# Nanobody design against a Sporolactobacillus PqqD family protein

Target PqqD family protein: METYYIRKKDRDTVEVEDEDSLMIIDTDVSTVTRLNGTGSQCWALLKERQSSESLARSLLTEQKQVTGDNELSRLSSDIQIFLDEMVHCGLIENEG

Starting nanobody, numbered sequentially like the target: QVQLQESGGGSVQAGGSLTLSCAASGYTFSNFNMGWFRQAPGKENEGVAAISAIDGSTTYADSVKGRFTISRDNAKDTVYLRMNSLKPEDTAIYYCASIRPFEYPDLGLEYWGQGTQVTVSS

Structure prediction before any mutation:
């Protein structure tokens, strides 16, 4: 059974785009979260409900890469770690 | 929520010393590489020092090598920059940054503090 994630509603954040990176600014604290590369692409997809596998499949398809089980598994594992960090820092939530 | 809070900045005369601290909260500090960056007036942001989450190895910009020391304390979720023999050219806003290493190299997650001013007068 897959765990699914989605962006947490947070009215106190502002997003600023710059080339390949995205800055998420929490107006309550001074800290800026910067996502770049595949991380910013994951953030865009998290407007809708996603799993680590669905994110990995979407990213490999968009990058026009050959989708093999080994490459999908490696990316999915890293995306799962990324999702866990994003839940911990309060930017996304799981169906928990 | 993630917070990186720099402290220890200020004004000092050339030849003096300062120690910067960066206290982290709201995430798993020990999993992140930590770095100090600086931006002087009219200049681009420059990496100053970094310390690895994995083995504690350190790197330094040539301009600060031998004068600055980065260290981390995972029990206190804090990274430090000890700055000795300060020069006027070290004047800058110093930023603490936290960078999550991933096996897939294109996957990026970073946290940045707001910075602390260091001013070195001649």
């Amino acid at each position: 059974m897959e765990t699914y994630y989605i962006r947490k509603k947070d009215r106190d954040t502002v997003e600023v785009e710059d080339e390949d990176s995205l800055m998420i600014i929490d107006t309550d604290v001074s800290t800026v979260t910067r996502l770049n590369g595949t991380g910013s692409q994951c953030w865009a997809l998290l407007k809708e409900r996603q799993s680590s596998e669905s994110l990995a499949r979407s990213l490999l398809t968009e990058q026009k890469q050959v989708t093999g089980d080994n490459e999908l598994s490696r990316l999915s594992s890293d995306i799962q770690i990324f999702l866990d960090e994003m839940v911990h820092c309060g930017l996304i939530e799981n169906e928990g | 929520q993630v917070q990186l809070q720099e402290s220890g900045g200020g004004s000092v005369q050339a030849g003096g010393s300062l120690t910067l601290s960066c206290a982290a909260s709201g995430y798993t500090f020990s999993n992140f590489n930590m770095g100090w960056f600086r931006q002087a007036p009219g200049k681009e942001n420059e990496g100053v020092a970094a310390i690895s989450a994995i083995d504690g190895s350190t790197t330094y910009a040539d301009s600060v090598k031998g004068r600055f020391t980065i260290s981390r304390d995972n029990a206190k979720d804090t990274v430090y920059l000890r700055m000795n023999s300060l020069k006027p050219e070290d004047t800058a806003i110093y930023y603490c940054a936290s960078i999550r290493p991933f096996e897939y190299p294109d996957l990026g997650l970073e946290y940045w503090g707001q910075g602390t001013q260091v001013t070195v007068s001649s």

All structures and outcomes here are predictions, and none rests on a binding measurement.

## Mutant 1

The nanobody's isoleucine 54 goes to serine and tyrosine 111 to histidine. Ile54 in CDR2 has no stable target contact, while Tyr111 in CDR3 rests against the target's Thr33 and Cys89.

Against the target, the pair makes for a better predicted binder, which becomes the current lead. His111 gives up Cys89 but hydrogen-bonds to Thr33, a plausible source of the gain. Ser54 stays off the interface.

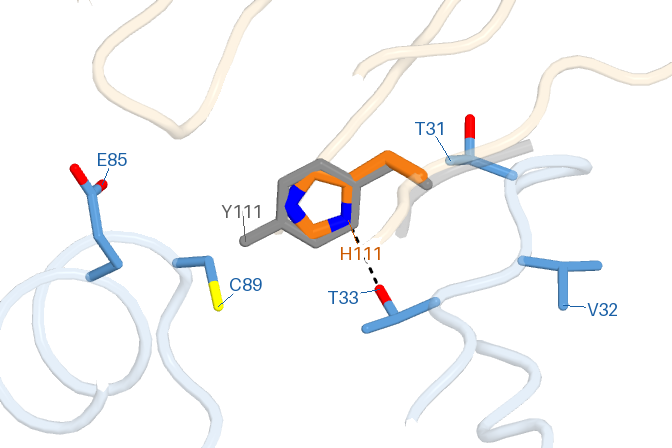
Tyrosine 111 to histidine near the target's Thr33 and Cys89, with the old side chain gray, the new one orange and target residues blue. These views use one predicted model apiece and draw its polar contacts as dashes; the description keeps to bonds found in a majority of the models.

## Mutant 2

In CDR3, glutamate 103 goes to methionine, tyrosine 104 to isoleucine and histidine 111 to aspartate. The backbones of Glu103 and Tyr104 hydrogen-bond to the target's Asp78, Tyr104 also touches its Thr38, Gln63 and Leu75, and His111 bonds to its Thr33.

Engineered into the current lead, these replacements greatly loosen predicted binding. No reliable binding geometry emerges, so the cause cannot be traced.

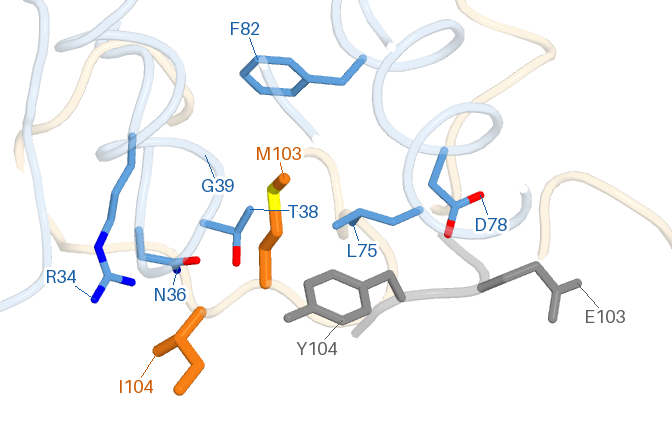
Tyrosine 104 to isoleucine and glutamate 103 to methionine, overlaid on the lead's pose near the target's Leu75 and Asp78.

## Mutant 3

Aspartate 106 goes to histidine and leucine 107 to lysine. In CDR3, Asp106 hydrogen-bonds to the target's Thr38, and Leu107 nestles among its Thr38, Asp78, Ile79 and Phe82.

If tested, this mutant is expected to come out far behind the current lead. Its placement is uncertain, but putting a charge in leucine's largely nonpolar site is probably costly.

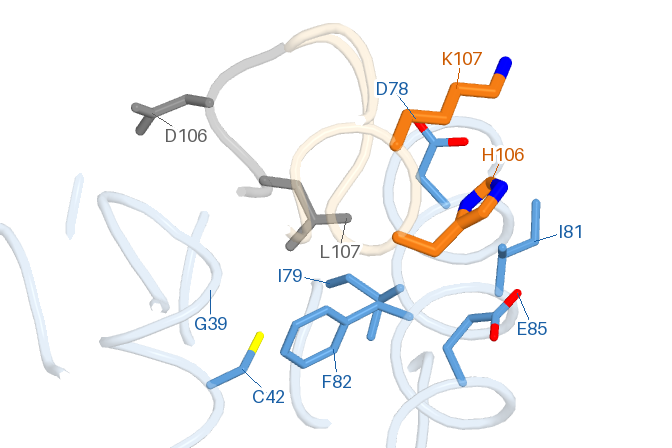
Aspartate 106 to histidine and leucine 107 to lysine, overlaid on the lead's pose near the target's Asp78, Ile79 and Phe82.

## Mutant 4

Glycine 26 goes to methionine and aspartate 106 to asparagine. Gly26 in CDR1 grazes the target's His88 and Cys89, while Asp106 bonds to its Thr38 through both side chain and backbone.

Predicted affinity goes down. Met26 only brushes His88, and Asn106 keeps the backbone pairing with Thr38 but loses the side-chain bonding. A negative charge may suit the start of this target helix.

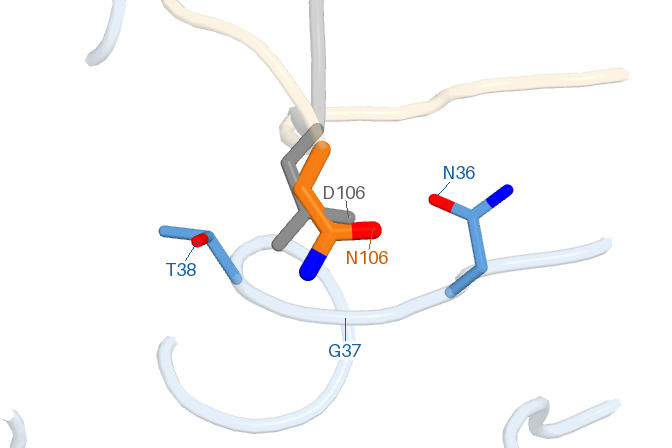
Aspartate 106 to asparagine beside the target's Asn36, Gly37 and Thr38.

## Mutant 5

Threonine 28 goes to histidine and glycine 108 to serine. Thr28 in CDR1 hardly reaches the target's Glu85 and His88, and Gly108 in CDR3 skims the region around its Asn36.

The pair makes for a better modelled binder and becomes the current lead. His28 hydrogen-bonds to Glu85 and His88, and Ser108 to Asn36. Both turn glancing contacts into polar ones, so either could be responsible.

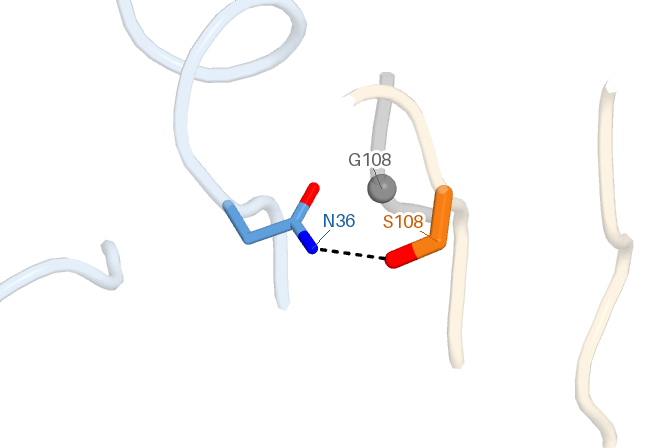
Glycine 108 to serine beside the target's Asn36.

## Mutant 6

In CDR3, isoleucine 99 goes to glutamate, phenylalanine 102 to tyrosine and proline 105 to valine. Only Phe102 has steady contacts, lying against the target's Asp78, Ile81 and Phe82.

Built into the current lead, the replacements tighten predicted binding and are all carried forward. Glu99 stays off the target, and Tyr102 keeps the same partners. Val105 meets the target's Leu75 and hydrogen-bonds to Asp78 through its backbone. Proline lacks a backbone NH to donate, which may explain the gain.

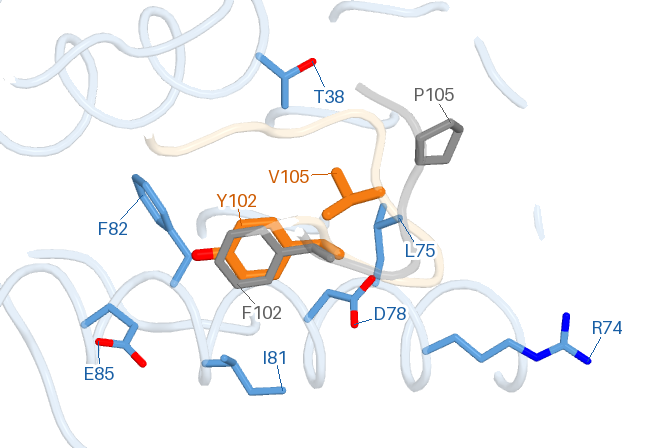
Phenylalanine 102 to tyrosine and proline 105 to valine near the target's Leu75, Asp78, Ile81 and Phe82.

## Mutant 7

Proline 101 goes to asparagine, at a CDR3 position with no lasting target contact.

This mutant is predicted to come out ahead, and it becomes the current lead. Asn101 makes no lasting contact either, but the nanobody's His28 and Leu109 add contacts with the target's Glu85, while His28 loses its bond to the target's His88. The benefit seems indirect, perhaps from a less constrained loop.

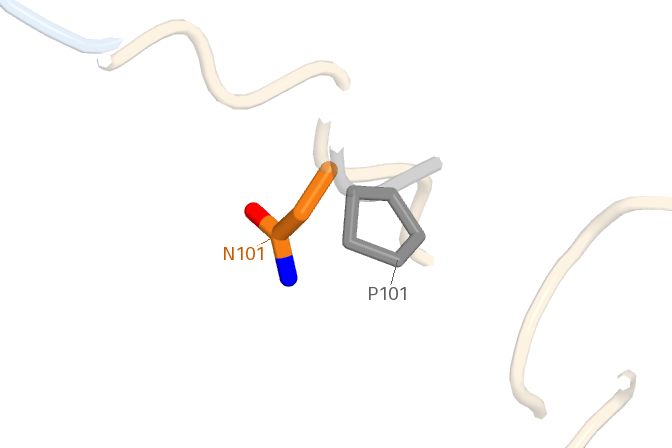
Proline 101 to asparagine, with no target residue close enough to draw.

## Mutant 8

In CDR3, arginine 100 goes to glycine and serine 108 to isoleucine. Arg100 forms a salt bridge with the target's Glu85, and Ser108 hydrogen-bonds to its Asn36.

Predicted affinity drops sharply. Ile108 keeps the Asn36 contacts, whereas Gly100 no longer holds the target. The lost salt bridge is the likelier cause, though isoleucine's bulk may contribute.

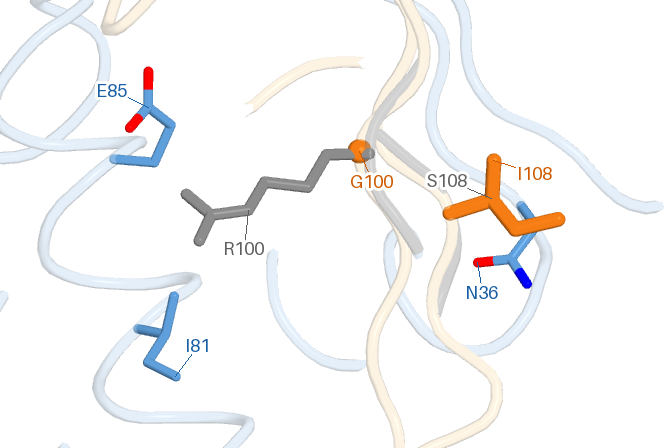
Serine 108 to isoleucine and arginine 100 to glycine near the target's Asn36, Ile81 and Glu85.

## Mutant 9

Tyrosine 104 goes to asparagine and leucine 107 to proline. Tyr104 now lies against the target's Arg74 and Asp78, and Leu107 against its Thr38, Gly39 and Phe82.

Together they make for a much worse predicted binder. Asn104 adds a hydrogen bond to Asp78, but Pro107 falls short of Phe82. The new bond probably cannot repay the lost hydrophobic packing.

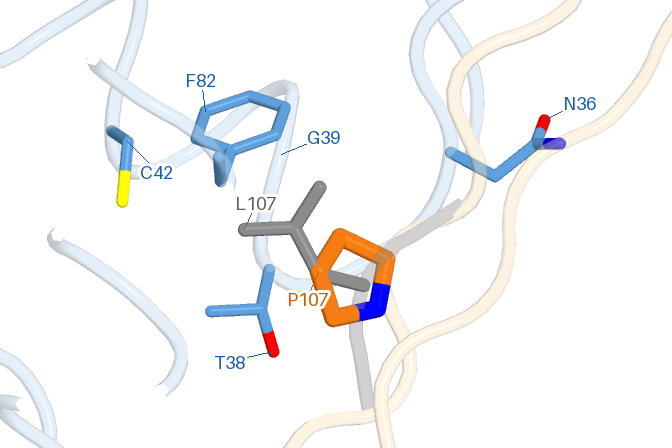
Leucine 107 to proline near the target's Thr38, Gly39 and Phe82.

## Mutant 10

In CDR3, valine 105 goes to glutamate and leucine 109 to isoleucine. Val105 contacts the target's Asp78, and Leu109 sits against its Leu35, Phe82 and Glu85.

Engineered into the current lead, the pair loosens predicted binding. Ile109 keeps leucine's partners, but Glu105 loses hold of Asp78, plausibly because like charges repel.

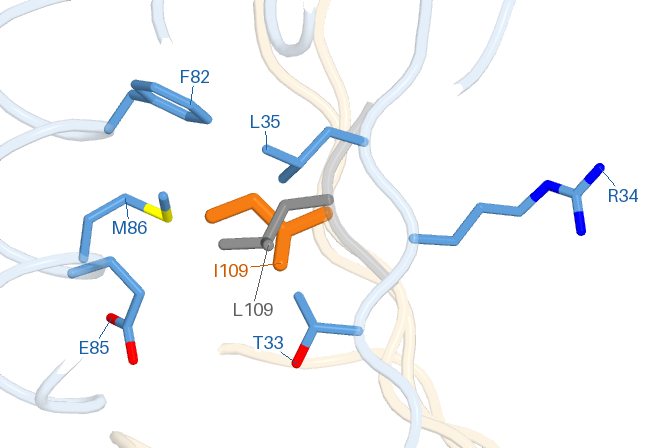
Leucine 109 to isoleucine among the target's Leu35, Phe82 and Glu85.

## Mutant 11

Histidine 28 and leucine 107 each go to phenylalanine. His28 hydrogen-bonds to the target's Glu85 and leans on its His88, while Leu107 fills the space by its Thr38, Gly39 and Phe82.

If tested, the mutant is expected to fall far behind the current lead. Both rings keep the old neighbors, but Phe28 loses the hydrogen bonds to Glu85. Phe107 may also be too bulky, as the adjacent Ser108 loses part of its grip on the target's Asn36.

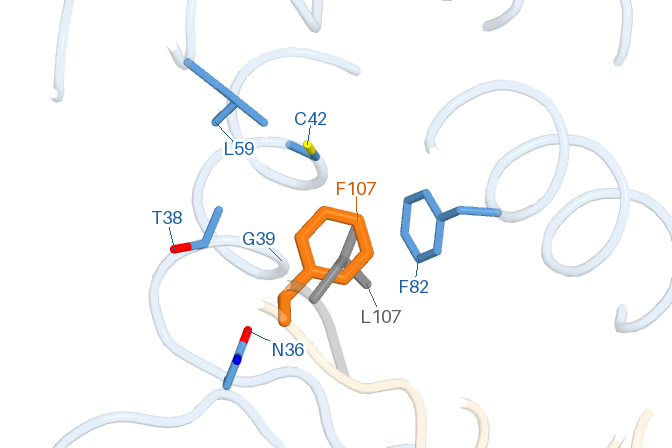
Leucine 107 to phenylalanine near the target's Thr38, Gly39 and Phe82.

## Mutant 12

Valine 105 goes to proline, serine 108 to glycine and histidine 111 to tyrosine, restoring the starting residues. Val105, Ser108 and His111 hydrogen-bond to the target's Asp78, Asn36 and Thr33, respectively.

Predicted affinity falls steeply. Pro105 lets go of Asp78, Gly108 keeps only part of the Asn36 contact, and Tyr111 touches Thr33 without bonding to it. The losses probably add up.

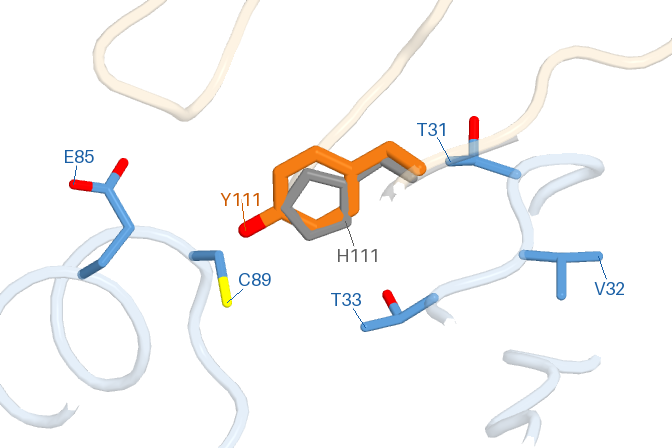
Histidine 111 to tyrosine near the target's Thr33 and Cys89.

## Mutant 13

Phenylalanine 32 goes to threonine, tyrosine 104 to lysine and valine 105 to tyrosine. Phe32 in CDR1 rests on the target's Glu85, Tyr104 on its Arg74 and Asp78, and Val105 on its Asp78.

The three make for a far worse predicted binder, with no dependable placement on the target. Repulsion between Lys104 and Arg74 is one possible cause.

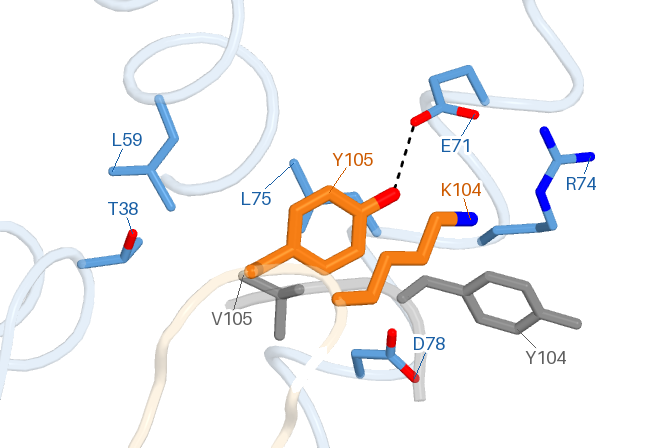
Valine 105 to tyrosine and tyrosine 104 to lysine near the target's Arg74, Leu75 and Asp78.

## Mutant 14

Tyrosine 104 goes to phenylalanine and aspartate 106 to threonine. Tyr104 covers the target's Arg74 and Asp78, and Asp106 has backbone-mediated bonds to its Asn36 and Thr38.

Introduced into the current lead, the pair weakens predicted binding. Phe104 preserves tyrosine's contacts, while Thr106 keeps Thr38 but loses Asn36. This again suggests a preference for aspartate, though the missing tyrosine hydroxyl could also matter.

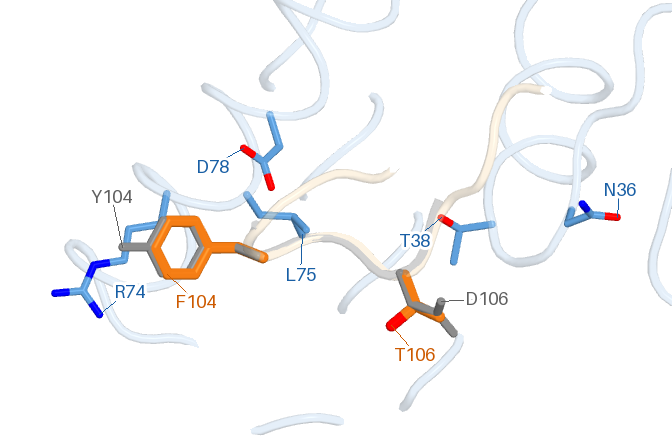
Tyrosine 104 to phenylalanine and aspartate 106 to threonine near the target's Asn36, Thr38, Arg74 and Asp78.

## Mutant 15

Glycine 26 goes to aspartate and serine 108 to threonine. Gly26 lightly touches the target's His88 and Cys89, and Ser108 bonds to its Asn36.

This mutant is predicted to trail the current lead. Thr108 keeps the Asn36 contacts and Asp26 only grazes His88, but the nanobody's Val2 and Gln3 slip off the target's Thr31 and Val29. Replacing glycine may disturb the nearby N-terminus, though the cause is unclear.

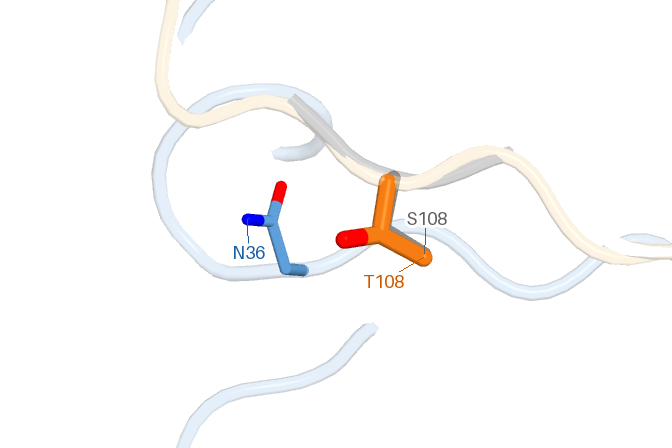
Serine 108 to threonine beside the target's Asn36.

## Mutant 16

Leucine 109 goes to isoleucine on its own. Leu109 contacts the target's Leu35, Phe82 and Glu85.

Predicted affinity stays about the same, and the current lead stands. Ile109 keeps those partners, so either aliphatic shape appears to fit. This points to Glu105 as the liability in mutant 10.

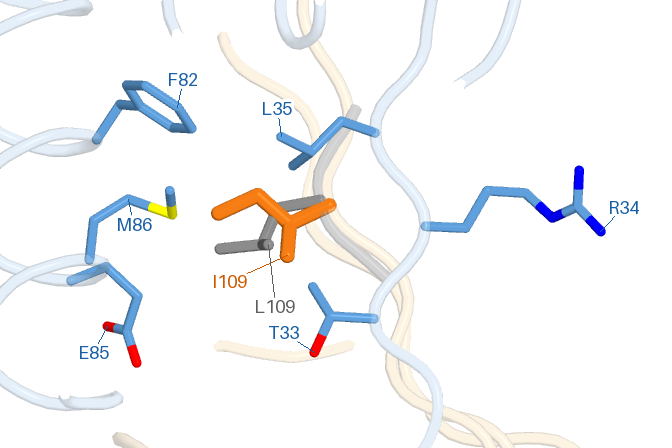
Leucine 109 to isoleucine near the target's Leu35, Phe82 and Glu85.

## Mutant 17

Leucine 109 goes to isoleucine and histidine 111 to tyrosine. Leu109 lies against the target's Leu35, Phe82 and Glu85, and His111 hydrogen-bonds to its Thr33.

The pair makes for a worse predicted binder. Ile109 trades Glu85 for Thr33, and Tyr111 reaches the target's Cys89 but forms no bond to Thr33. Since Ile109 alone is about neutral, the tyrosine is implicated, probably through that lost bond.

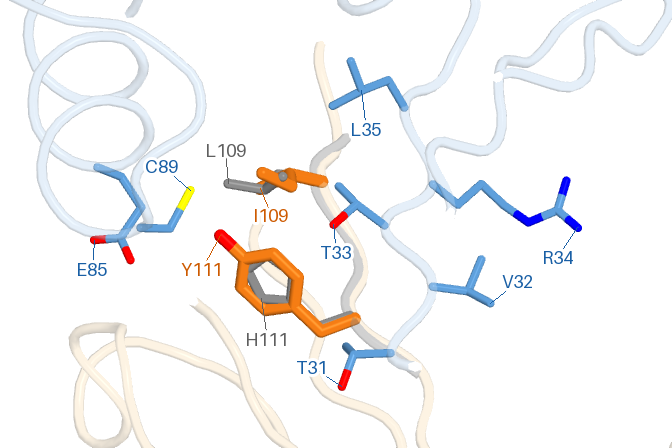
Leucine 109 to isoleucine and histidine 111 to tyrosine near the target's Thr33, Leu35 and Cys89.

## What the target wants

The best design overall is mutant 7, predicted to bind far better than the start, with a confidently modelled interface. It carries His28, Ser54, Glu99, Asn101, Tyr102, Val105, Ser108 and His111.

Final sequence: QVQLQESGGGSVQAGGSLTLSCAASGYHFSNFNMGWFRQAPGKENEGVAAISASDGSTTYADSVKGRFTISRDNAKDTVYLRMNSLKPEDTAIYYCASERNYEYVDLSLEHWGQGTQVTVSS

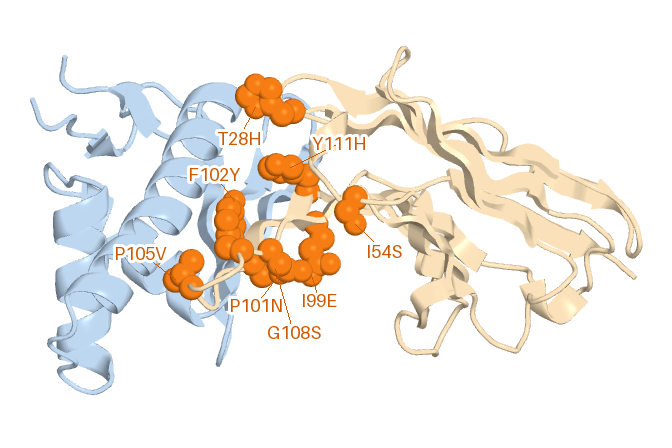
The final complex, with the target pale blue, the nanobody pale orange and side chains that differ from the start as orange spheres.

The predictions favor a CDR3 that spans the target's strand from Val32 to Asn36 and its helix from Arg74 to Glu85. Along the strand, the nanobody's Ser108, Glu110 and Trp112 pair backbone to backbone, and His111 bonds to the target's Thr33. Small, polar serine appears to suit position 108, and Asp106 the start of the neighboring helix.

Around the target's Phe82, the predictions favor nonpolar packing from an aromatic ring at nanobody position 102, leucine at 107, and leucine or isoleucine at 109. The target's Asp78 takes backbone bonds from positions 103 to 105, with Tyr104 and Val105 lying against it. Its Glu85 pairs with the nanobody's Arg100 and His28, and non-proline Asn101 helps without a steady contact.

The clearest things to avoid are glutamate at 105 and tyrosine at 111. Every mutant replacing the nanobody's Gly26, Arg100, Tyr104, Asp106 or Leu107 is also predicted to bind worse, although each carries other replacements that may share the blame.